# Shaping an antibody Fv against an ASCH domain-containing protein

A protein surface that mixes acidic, basic and nonpolar side chains poses a problem of compensation. Charged groups give up water when a binder covers them and need suitable partners in return, while nonpolar groups need a close fit. Here the surface belongs to an ASCH domain-containing protein from Cytophagales.

Target sequence: MATNKNRVKKYIAESINLEDIYYESILSKTKTTTIRIGYVIFNDITTNLTFNSKPTIKAIIKKLDYSKTFRALDKNDAVNDGYESVDKLKNDLKKYYPDIEDDSPLTIITFLPL

Starting Fv: VH: QVQLTESGPGLVAPSQSLSITCTVSGFSLDYSRIHWVRQPPGKGLEWLVVIKWDDDEFYNSALKSRLSISKDNSKSQVFLKMNSLQTDDTAMYYCARGDSMKYWGQGTTLTVSS VL: DIELTQSPATLSVTPGDSVSLSCRASQSIGDELHWYQQKSHESPRLLIKYATELISGIPSRFSGSGSGTDFTLSINSVETEDFGMYFCQQSKSEIRTFGGGTKLEIK

Co-folded model of the target and the binder:
């Protein structure tokens, strides 16, 4: 549940839910980030990476980057998220967030599996 | 699908105040910027104000003393208020979404006349 | 505020002609310039975003070019449905501005 304690609405996440297709790339550390629309925060430095049909991975939250909008995503952001190009990353984000726009704010979450 | 719809009083006497509502659907105001733009009959487009996802507000410099903007995320509504109306405030009033304003409402006409 | 100057104010052409509409900014705005078409009694319609990016569903005869202060909207082989008003708009500042418009009309 998101709480609005100041001017910027922030969403407190209890865990990170991911599609099963990312499971192997997360374990191999070719995917070290996940990207959410808006401003996501965590209450703890650890969280669970959850999947539909794969085992839960406990992870450390290494970084929360609020500096990017959708248009500003670059090649490094795509590589860290497990994509070979920014175009492919952006196309997938549009599938998850059909109302995403060029100026939509993002949270880039860097995690480390334990 | 993204939709914006303006509603307002239509006809107002000089010196009165204007209140118009933009009702939106198909996207979240939590992650969007909404603009108000007006167009006097036979004239060009005049940008008035924006409210951002973080509630920051930016106003047309010439009109700032008479304008205010607000929103109610739970009702999916954005409100424009303008004080001290004059006959040259007669115009079509539009709301629009986005950095590049891809989505526009159909507009609502305001006539300021005695 | 960032001023946008559109020229010419009116452009009279025959269908089939190719035309260019100019928009000049009072200071550098990078690529933060957008083009709109407005036909009588309609809301503005976004054609080009960020100087050169054609919006899905807009005919390929429309194109945009430029950066910094000088921007151009080009229409290759004008069709009868293209007549109307054209506006540029900058998003470099949170305080947005529109150009004065160019009327494209039949000769």
């Amino acid at each position: 549940m998101a709480t609005n304690k100041n001017r910027v609405k922030k969403y407190i996440a209890e865990s990170i839910n991911l599609e099963d297709i990312y499971y192997e790339s997360i374990l191999s550390k070719t995917k070290t980030t996940t990207i959410r629309i808006g401003y996501v925060i965590f209450n703890d430095i650890t969280t669970n990476l959850t999947f539909n049909s794969k085992p839960t991975i406990k992870a450390i939250i290494k970084k929360l980057d609020y500096s990017k909008t959708f248009r500003a995503l670059d090649k490094n952001d795509a590589v860290n998220d497990g994509y070979e190009s920014v175009d492919k990353l952006k196309n997938d984000l549009k599938k998850y967030y059909p109302d995403i726009e060029d100026d939509s704010p993002l949270t880039i979450i860097t995690f480390l599996p334990l | 699908q993204v939709q914006l719809t303006e509603s307002g009083p239509g006809l107002v006497a000089p010196s009165q105040s204007l209140s118009i509502t933009c009702t939106v659907s198909g996207f979240s105001l939590d992650y969007s910027r909404i603009h108000w733009v007006r167009q006097p009959p036979g004239k060009g487009l005049e940008w008035l104000v924006v409210i951002k996802w973080d509630d920051d507000e930016f106003y047309n410099s010439a009109l700032k003393s008479r304008l205010s903007i607000s929103k109610d995320n739970s009702k999916s509504q954005v409100f424009l208020k303008m004080n001290s109306l004059q006959t040259d405030d007669t115009a079509m009033y539009y709301c629009a979404r986005g950095d590049s304003m891809k989505y526009w409402g159909q507009g609502t006409t305001l006539t300021v006349s005695s | 505020d960032i001023e946008l100057t559109q020229s010419p104010a009116t452009l009279s052409v025959t269908p089939g002609d190719s035309v260019s509409l100019s928009c000049r900014a009072s200071q550098s705005i990078g690529d933060e310039l957008h083009w709109y078409q407005q036909k009588s009694h309609e809301s503005p319609r976004l054609l080009i975003k960020y100087a050169t990016e054609l919006i899905s569903g807009i005919p390929s005869r429309f194109s945009g070019s430029g950066s910094g202060t000088d921007f151009t909207l080009s229409i290759n082989s004008v069709e009868t449905e293209d007549f109307g008003m054209y506006f540029c708009q900058q998003s470099k500042s949170e305080i947005r501005t529109f150009g004065g418009g160019t009327k494209l009309e039949i000769k």

Binder residues are marked VH or VL and numbered sequentially along each chain. All structures and effects are computed rather than measured, resting on how a structure prediction model rates the interface. Each mutant is built from and compared with the incumbent, the best design so far.

## The aromatic contacts and their charged neighbours

Mutant 1 swaps D to Q at position 54, D to Y at 55 and Y to H at 103 in VH, plus Y to E at VL 50. The modelled interaction gets much weaker. The original VH residues only graze the target, whereas VL Y50 rests against target R71 and D102. Glutamate might repel D102, but the mutant cannot be placed reliably, and no swap is isolated.

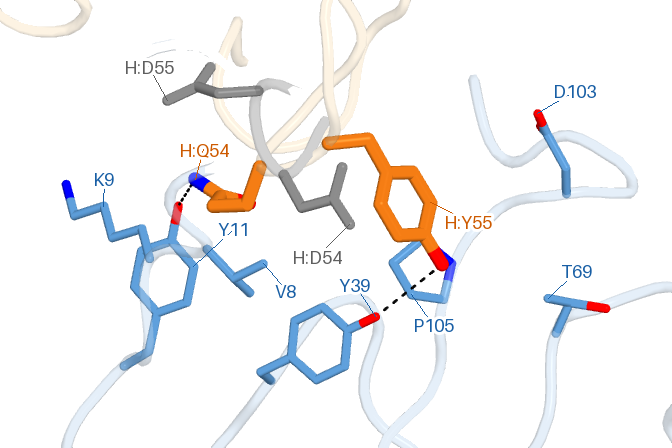
VH D to Q at 54 and D to Y at 55, with old side chains gray, new ones orange and target residues, including V8 and Y39, blue. Dashes in these pictures mark polar contacts in a single prediction; only those that persist from model to model count as bonds in the text.

Mutant 2, D to R at VH position 99, is predicted to be harmful. VH D99 lies against target D103 despite their like charges, so reversing the charge looks attractive on paper. Arginine may be too bulky, though there is no dependable structure to confirm this.

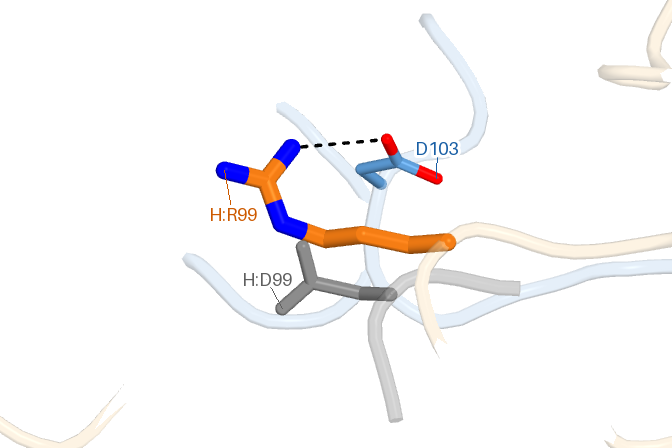
VH D to R at 99, with target D103.

Mutant 3 combines D to E at VH position 55 with D to A at VL 31 and K to G at VL 49. Predicted affinity falls sharply. In the incumbent, VL D31 forms a salt bridge with target R71, and VL K49 another with target D102. The new geometry is uncertain, but neither alanine nor glycine can supply such a bridge, a likely source of the loss.

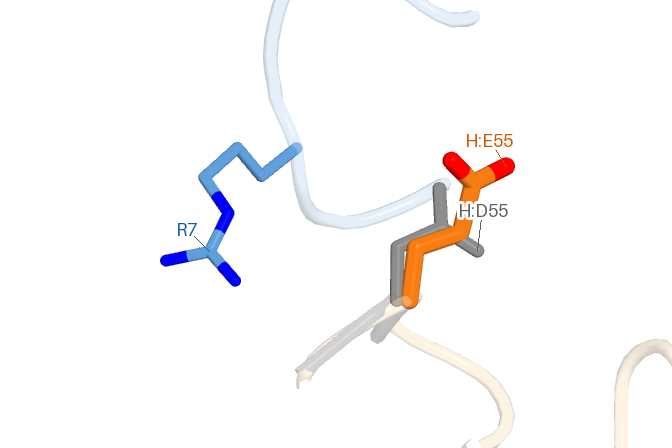
VH D to E at 55, overlaid on the incumbent's pose, with target R7.

Mutant 4 carries Y to K at position 31, W to D at 53 and D to Q at 99 in VH, with Y to H at VL 50. The set is predicted to be very harmful. VH Y31 and W53 normally cover target I37, Y39 and P105. Charged replacements probably suit this largely nonpolar patch poorly, although no convincing complex emerges to inspect.

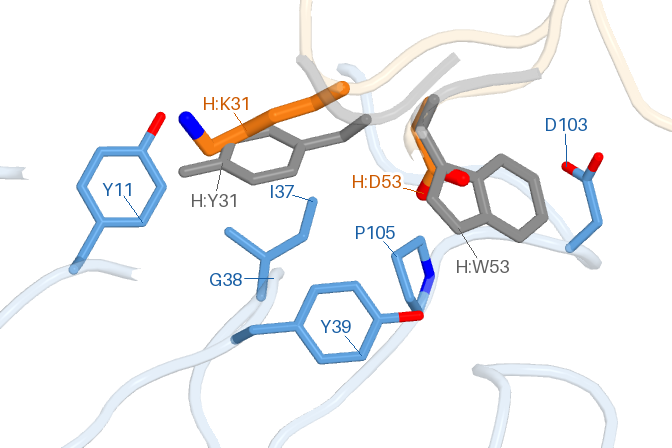
VH Y to K at 31 and W to D at 53, overlaid on the incumbent's pose, with target I37, Y39 and P105.

In mutant 5, VH takes F to R at position 27, W to L at 53 and D to E at 56, and VL takes Y to I at 50. The modelled interaction weakens greatly. Three contacting rings disappear, along with the hydrogen bond from VH W53 to target Y39. With the binding mode unresolved, their individual costs are unknown.

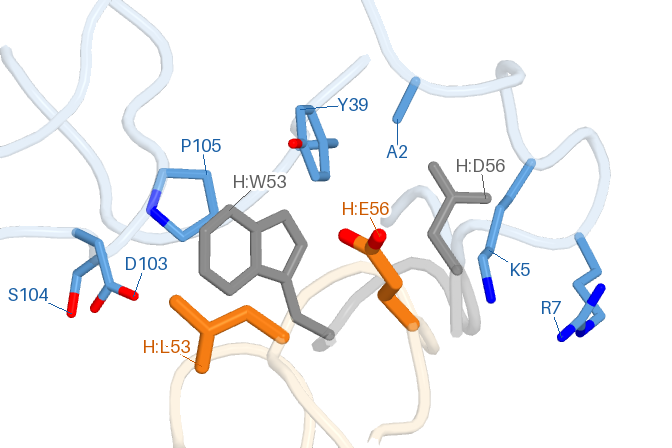
VH W to L at 53 and D to E at 56, with target R7, Y39 and P105.

## Around the target's acidic loop

With mutant 6, R to K at VH position 33, predicted affinity rises. Lysine keeps arginine's packing and salt bridge with target D103. Elsewhere, VH R97 gains a salt bridge to target D99, VH D99 a backbone hydrogen bond to target D103, and VH D54 contact with target V8, while VH W53 leaves target D103. The slimmer cation may let its neighbours settle. This mutant becomes the incumbent.

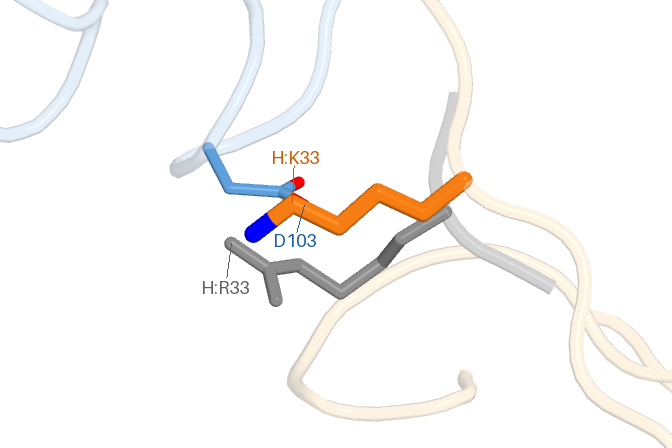
VH R to K at 33, with target D103.

Mutant 7 swaps G to K at VH position 26, Y to W at VL 50 and I to L at VL 55. It is predicted to be harmless but no better, and is not kept. VL W50 adds a hydrogen bond to target D102, perhaps offset by acidic VL E53 approaching the same residue. The other two positions make little or no contact.

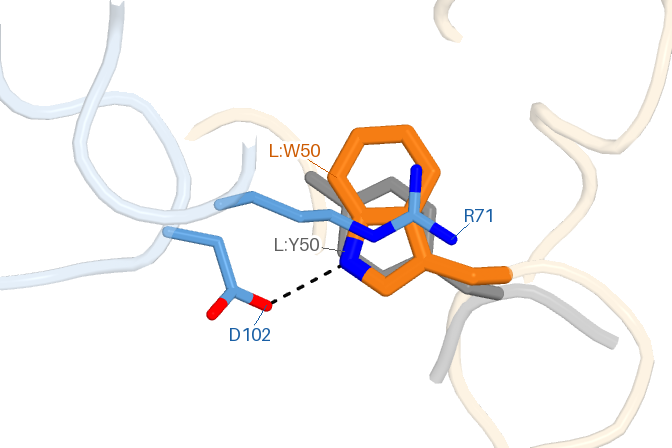
VL Y to W at 50, with target R71 and D102.

Mutant 8, K to D at VH position 33, makes the modelled interaction far weaker. The salt bridge to target D103 gives way to two neighbouring carboxylates. Since lysine and arginine both form that bridge, this position appears to need positive charge.

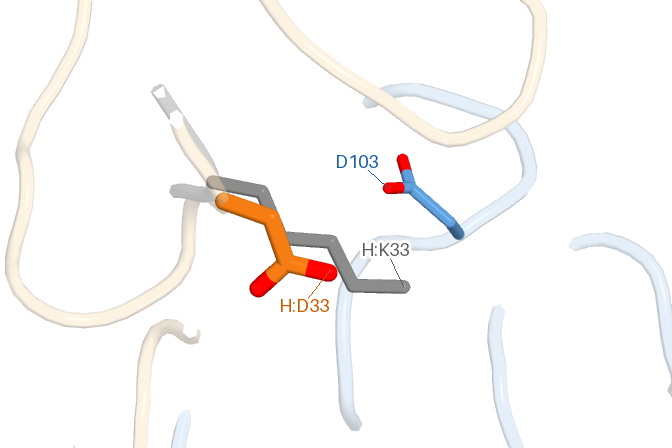
VH K to D at 33, with target D103.

Mutant 9 makes three VH swaps: I to V at position 34, K to A at 102 and Y to R at 103. Together they are predicted to be helpful, and all are carried forward. VH A102 now brushes target E101, while VH V34 and R103 have no consistent target partner. The VH R97 bridge to target D99 and VH D54 packing on target V8 are lost, so the contacts do not explain the gain.

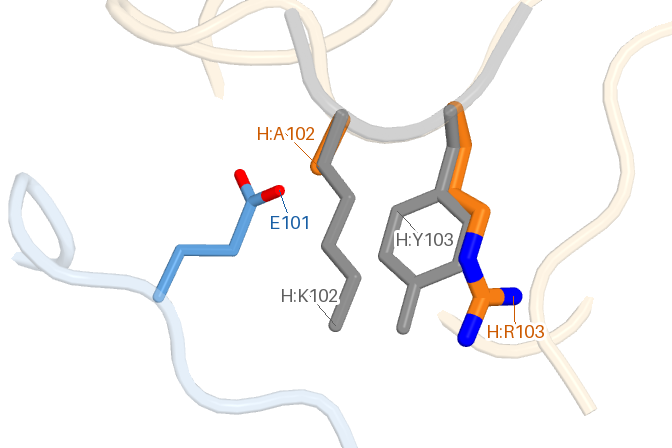
VH K to A at 102 and Y to R at 103, with target E101.

## CDR-H1 and the surrounding loops

For mutant 10, Y to K at VH position 31, predicted affinity falls steeply. The incumbent's tyrosine lies across target I37, D99 and P105 and hydrogen-bonds to that aspartate. Lysine yields no trustworthy arrangement, possibly because a charge is costly beside nonpolar side chains.

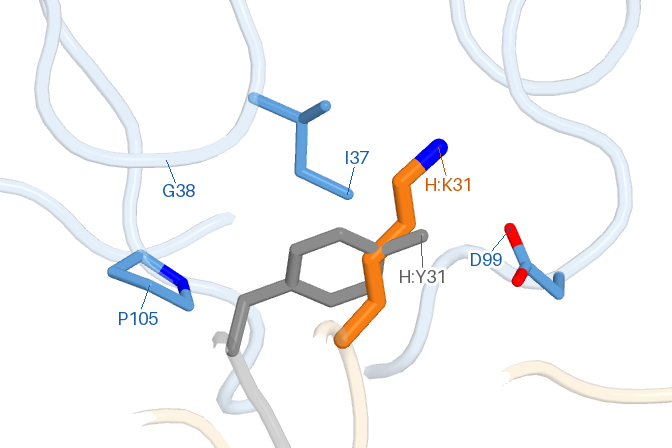
VH Y to K at 31, with target I37, D99 and P105.

Mutant 11 joins Y to F at VH position 31, G to D at VH 98 and D to V at VL 31. The combination is predicted to be strongly harmful. Phenylalanine lacks tyrosine's hydroxyl, valine cannot bridge to target R71, and aspartate adds negative charge where glycine skirts target E101 and D103. Any of these could matter, as the mutant's placement is uncertain.

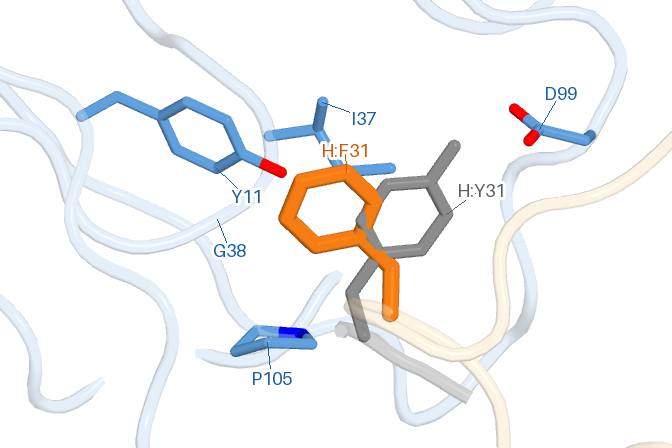
VH Y to F at 31, with target I37, D99 and P105.

Mutant 12 has R to Q at VH position 97, G to Y at VH 98 and D to Y at VL 31. The modelled interaction becomes much weaker. No reliable complex results, plausibly because the charges pairing with target E101 and R71 are gone and a large ring must fit in glycine's place.

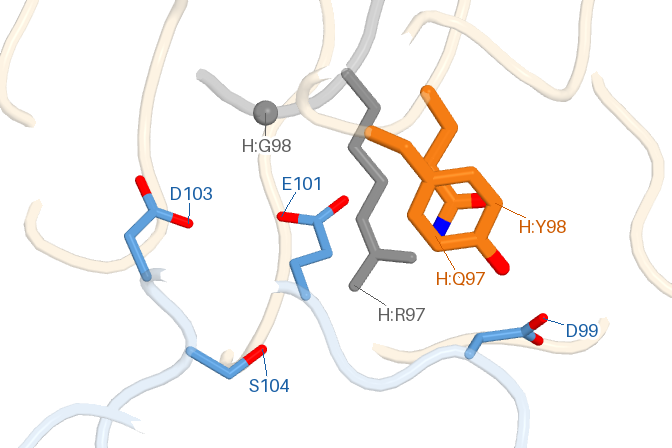
VH R to Q at 97 and G to Y at 98, with target D99, E101 and D103.

Mutant 13 swaps D to W at position 30, Y to V at 31 and D to Y at 54, all in VH. Predicted affinity falls a long way. VH W30 still meets target K9 but loses the hydrogen bond to target Y11, and VH V31 reaches only target P105. New packing between VH Y54 and target V8 apparently cannot compensate.

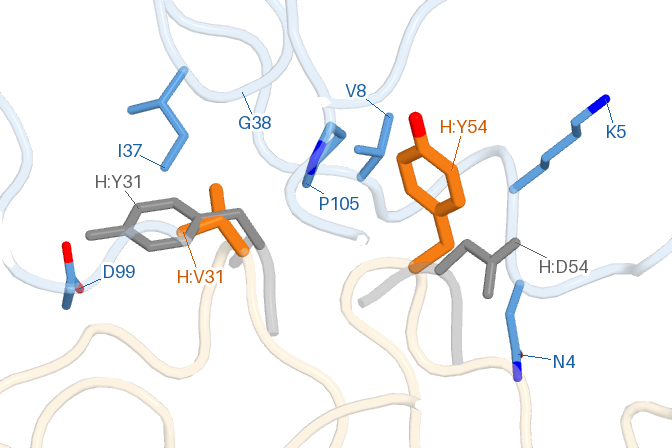
VH Y to V at 31 and D to Y at 54, with target V8, I37 and P105.

Mutant 14, F to G at VH position 27, is predicted to be harmful. Glycine scarcely reaches target D99, against which the ring sits. VH S28 and R97 gain polar contacts to that aspartate, but VH Y31 loses its hydrogen bond there, and VH D30 and R97 lose packing. The ring may therefore help organize its surroundings.

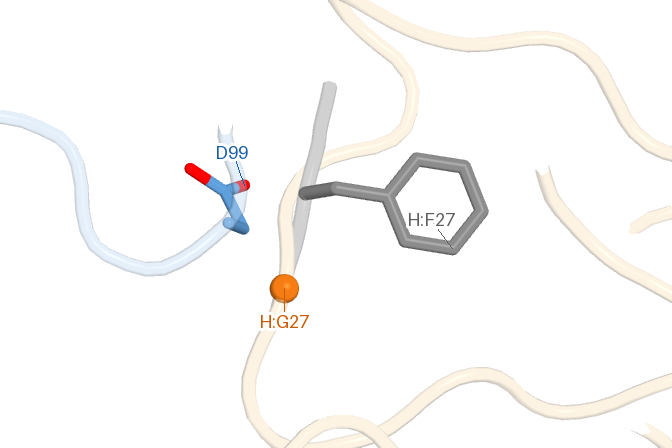
VH F to G at 27, with target D99.

Mutant 15 combines G to K at position 26 and Y to N at 31 in VH with Y to W at 50 and I to L at 55 in VL. The modelled interaction gets stronger, making this the incumbent. VH N31 keeps contact with target I37 and P105 but releases target D99. VL W50 hydrogen-bonds to target D102, and VH D54 gains a backbone hydrogen bond to target R7. The other three swaps are neutral together in mutant 7, which points toward asparagine, but the background has since changed and the credit remains uncertain.

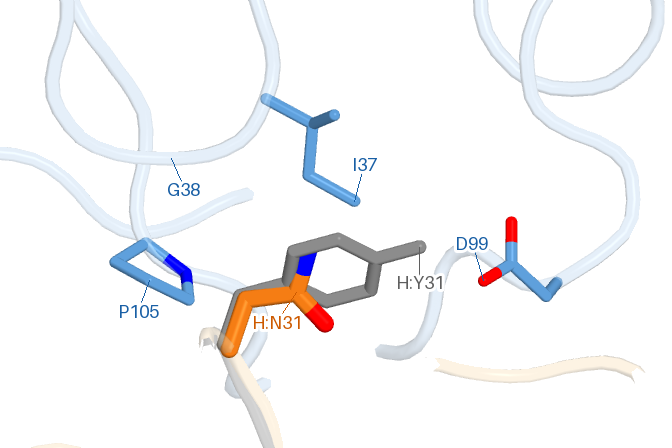
VH Y to N at 31, with target I37, D99 and P105.

Mutant 16 changes VH by N to F at position 31, K to R at 33 and W to Y at 53. Predicted affinity drops sharply. VH F31 shifts from target P105 toward Y11 and G38, VH R33 keeps its bridge but loses packing, and VH Y53 lacks the hydrogen bond to target Y39. Links from VH D54 and D56 to target R7 also vanish, suggesting a wider disturbance.

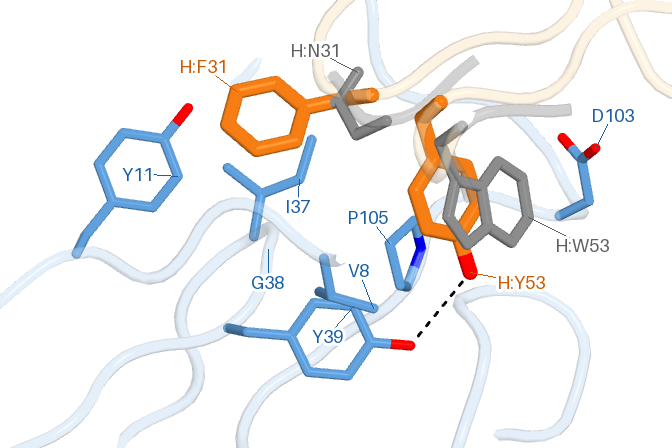
VH W to Y at 53 and N to F at 31, with target Y11, I37, Y39 and P105.

Mutant 17 brings D to L at position 30, N to R at 31 and D to E at 56 in VH, plus E to D at VL 53. It is predicted to be very harmful. Leucine's side chain cannot hydrogen-bond to target Y11, arginine puts charge beside target I37, and glutamate may disturb the salt bridge to target R7. Without a credible structure, these remain inferences.

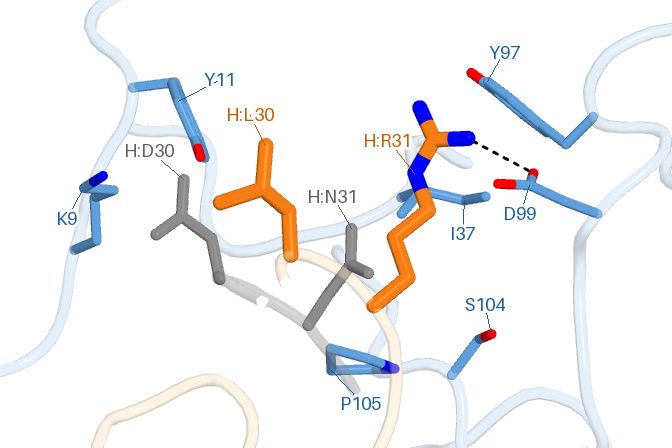
VH N to R at 31 and D to L at 30, with target K9, Y11 and I37.

Mutant 18, F to L at VH position 27, leaves the modelled interaction far weaker. Like glycine, leucine hardly contacts target D99, suggesting that hydrophobicity alone cannot replace the ring. The contacts do not explain why this loss exceeds glycine's in an earlier incumbent.

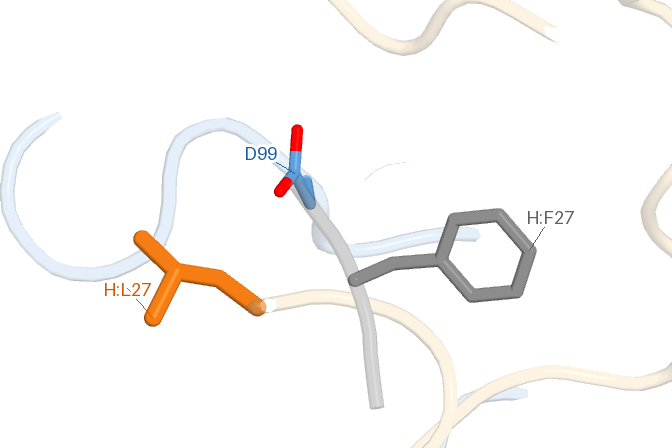
VH F to L at 27, with target D99.

## The assembled interface

Mutant 15 is the best design, with predicted affinity far above that of the start. It carries VH K26, N31, K33, V34, A102 and R103, with VL W50 and L55.

Final Fv: VH: QVQLTESGPGLVAPSQSLSITCTVSKFSLDNSKVHWVRQPPGKGLEWLVVIKWDDDEFYNSALKSRLSISKDNSKSQVFLKMNSLQTDDTAMYYCARGDSMARWGQGTTLTVSS VL: DIELTQSPATLSVTPGDSVSLSCRASQSIGDELHWYQQKSHESPRLLIKWATELLSGIPSRFSGSGSGTDFTLSINSVETEDFGMYFCQQSKSEIRTFGGGTKLEIK

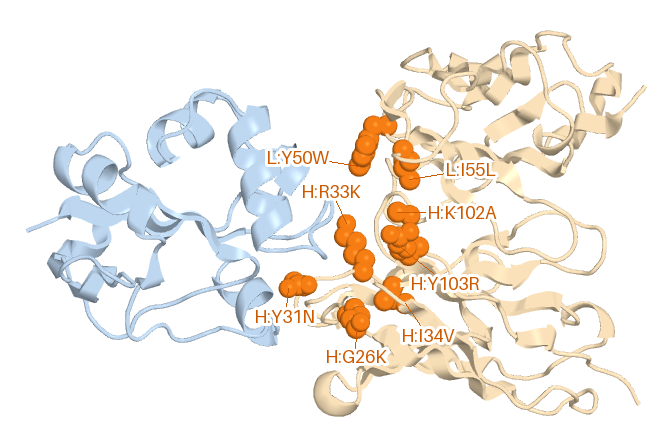
The final complex, with the target pale blue, the binder pale orange and side chains differing from the start as orange spheres.

The predictions favor cations facing the target's acidic loop: VH K33 at D103, VH R97 at E101 and VL K49 at D102. They pair VL D31 and VH D56 with target R71 and R7, and VH D30 with target K9 and Y11. Aromatic packing comes from VH F27 on target D99, VH W53 on target Y39 and P105, and tryptophan or tyrosine at VL 50 on target R71 and D102. Beside target I37, they favor a neutral, hydrogen-bonding residue at VH 31, asparagine or tyrosine.

The clearest things to avoid, each tested alone, are aspartate at VH 33, lysine at VH 31, arginine at VH 99 and loss of the ring at VH 27. Removing the other salt bridges or contacting rings is also generally disfavored, though that evidence comes only from combined swaps.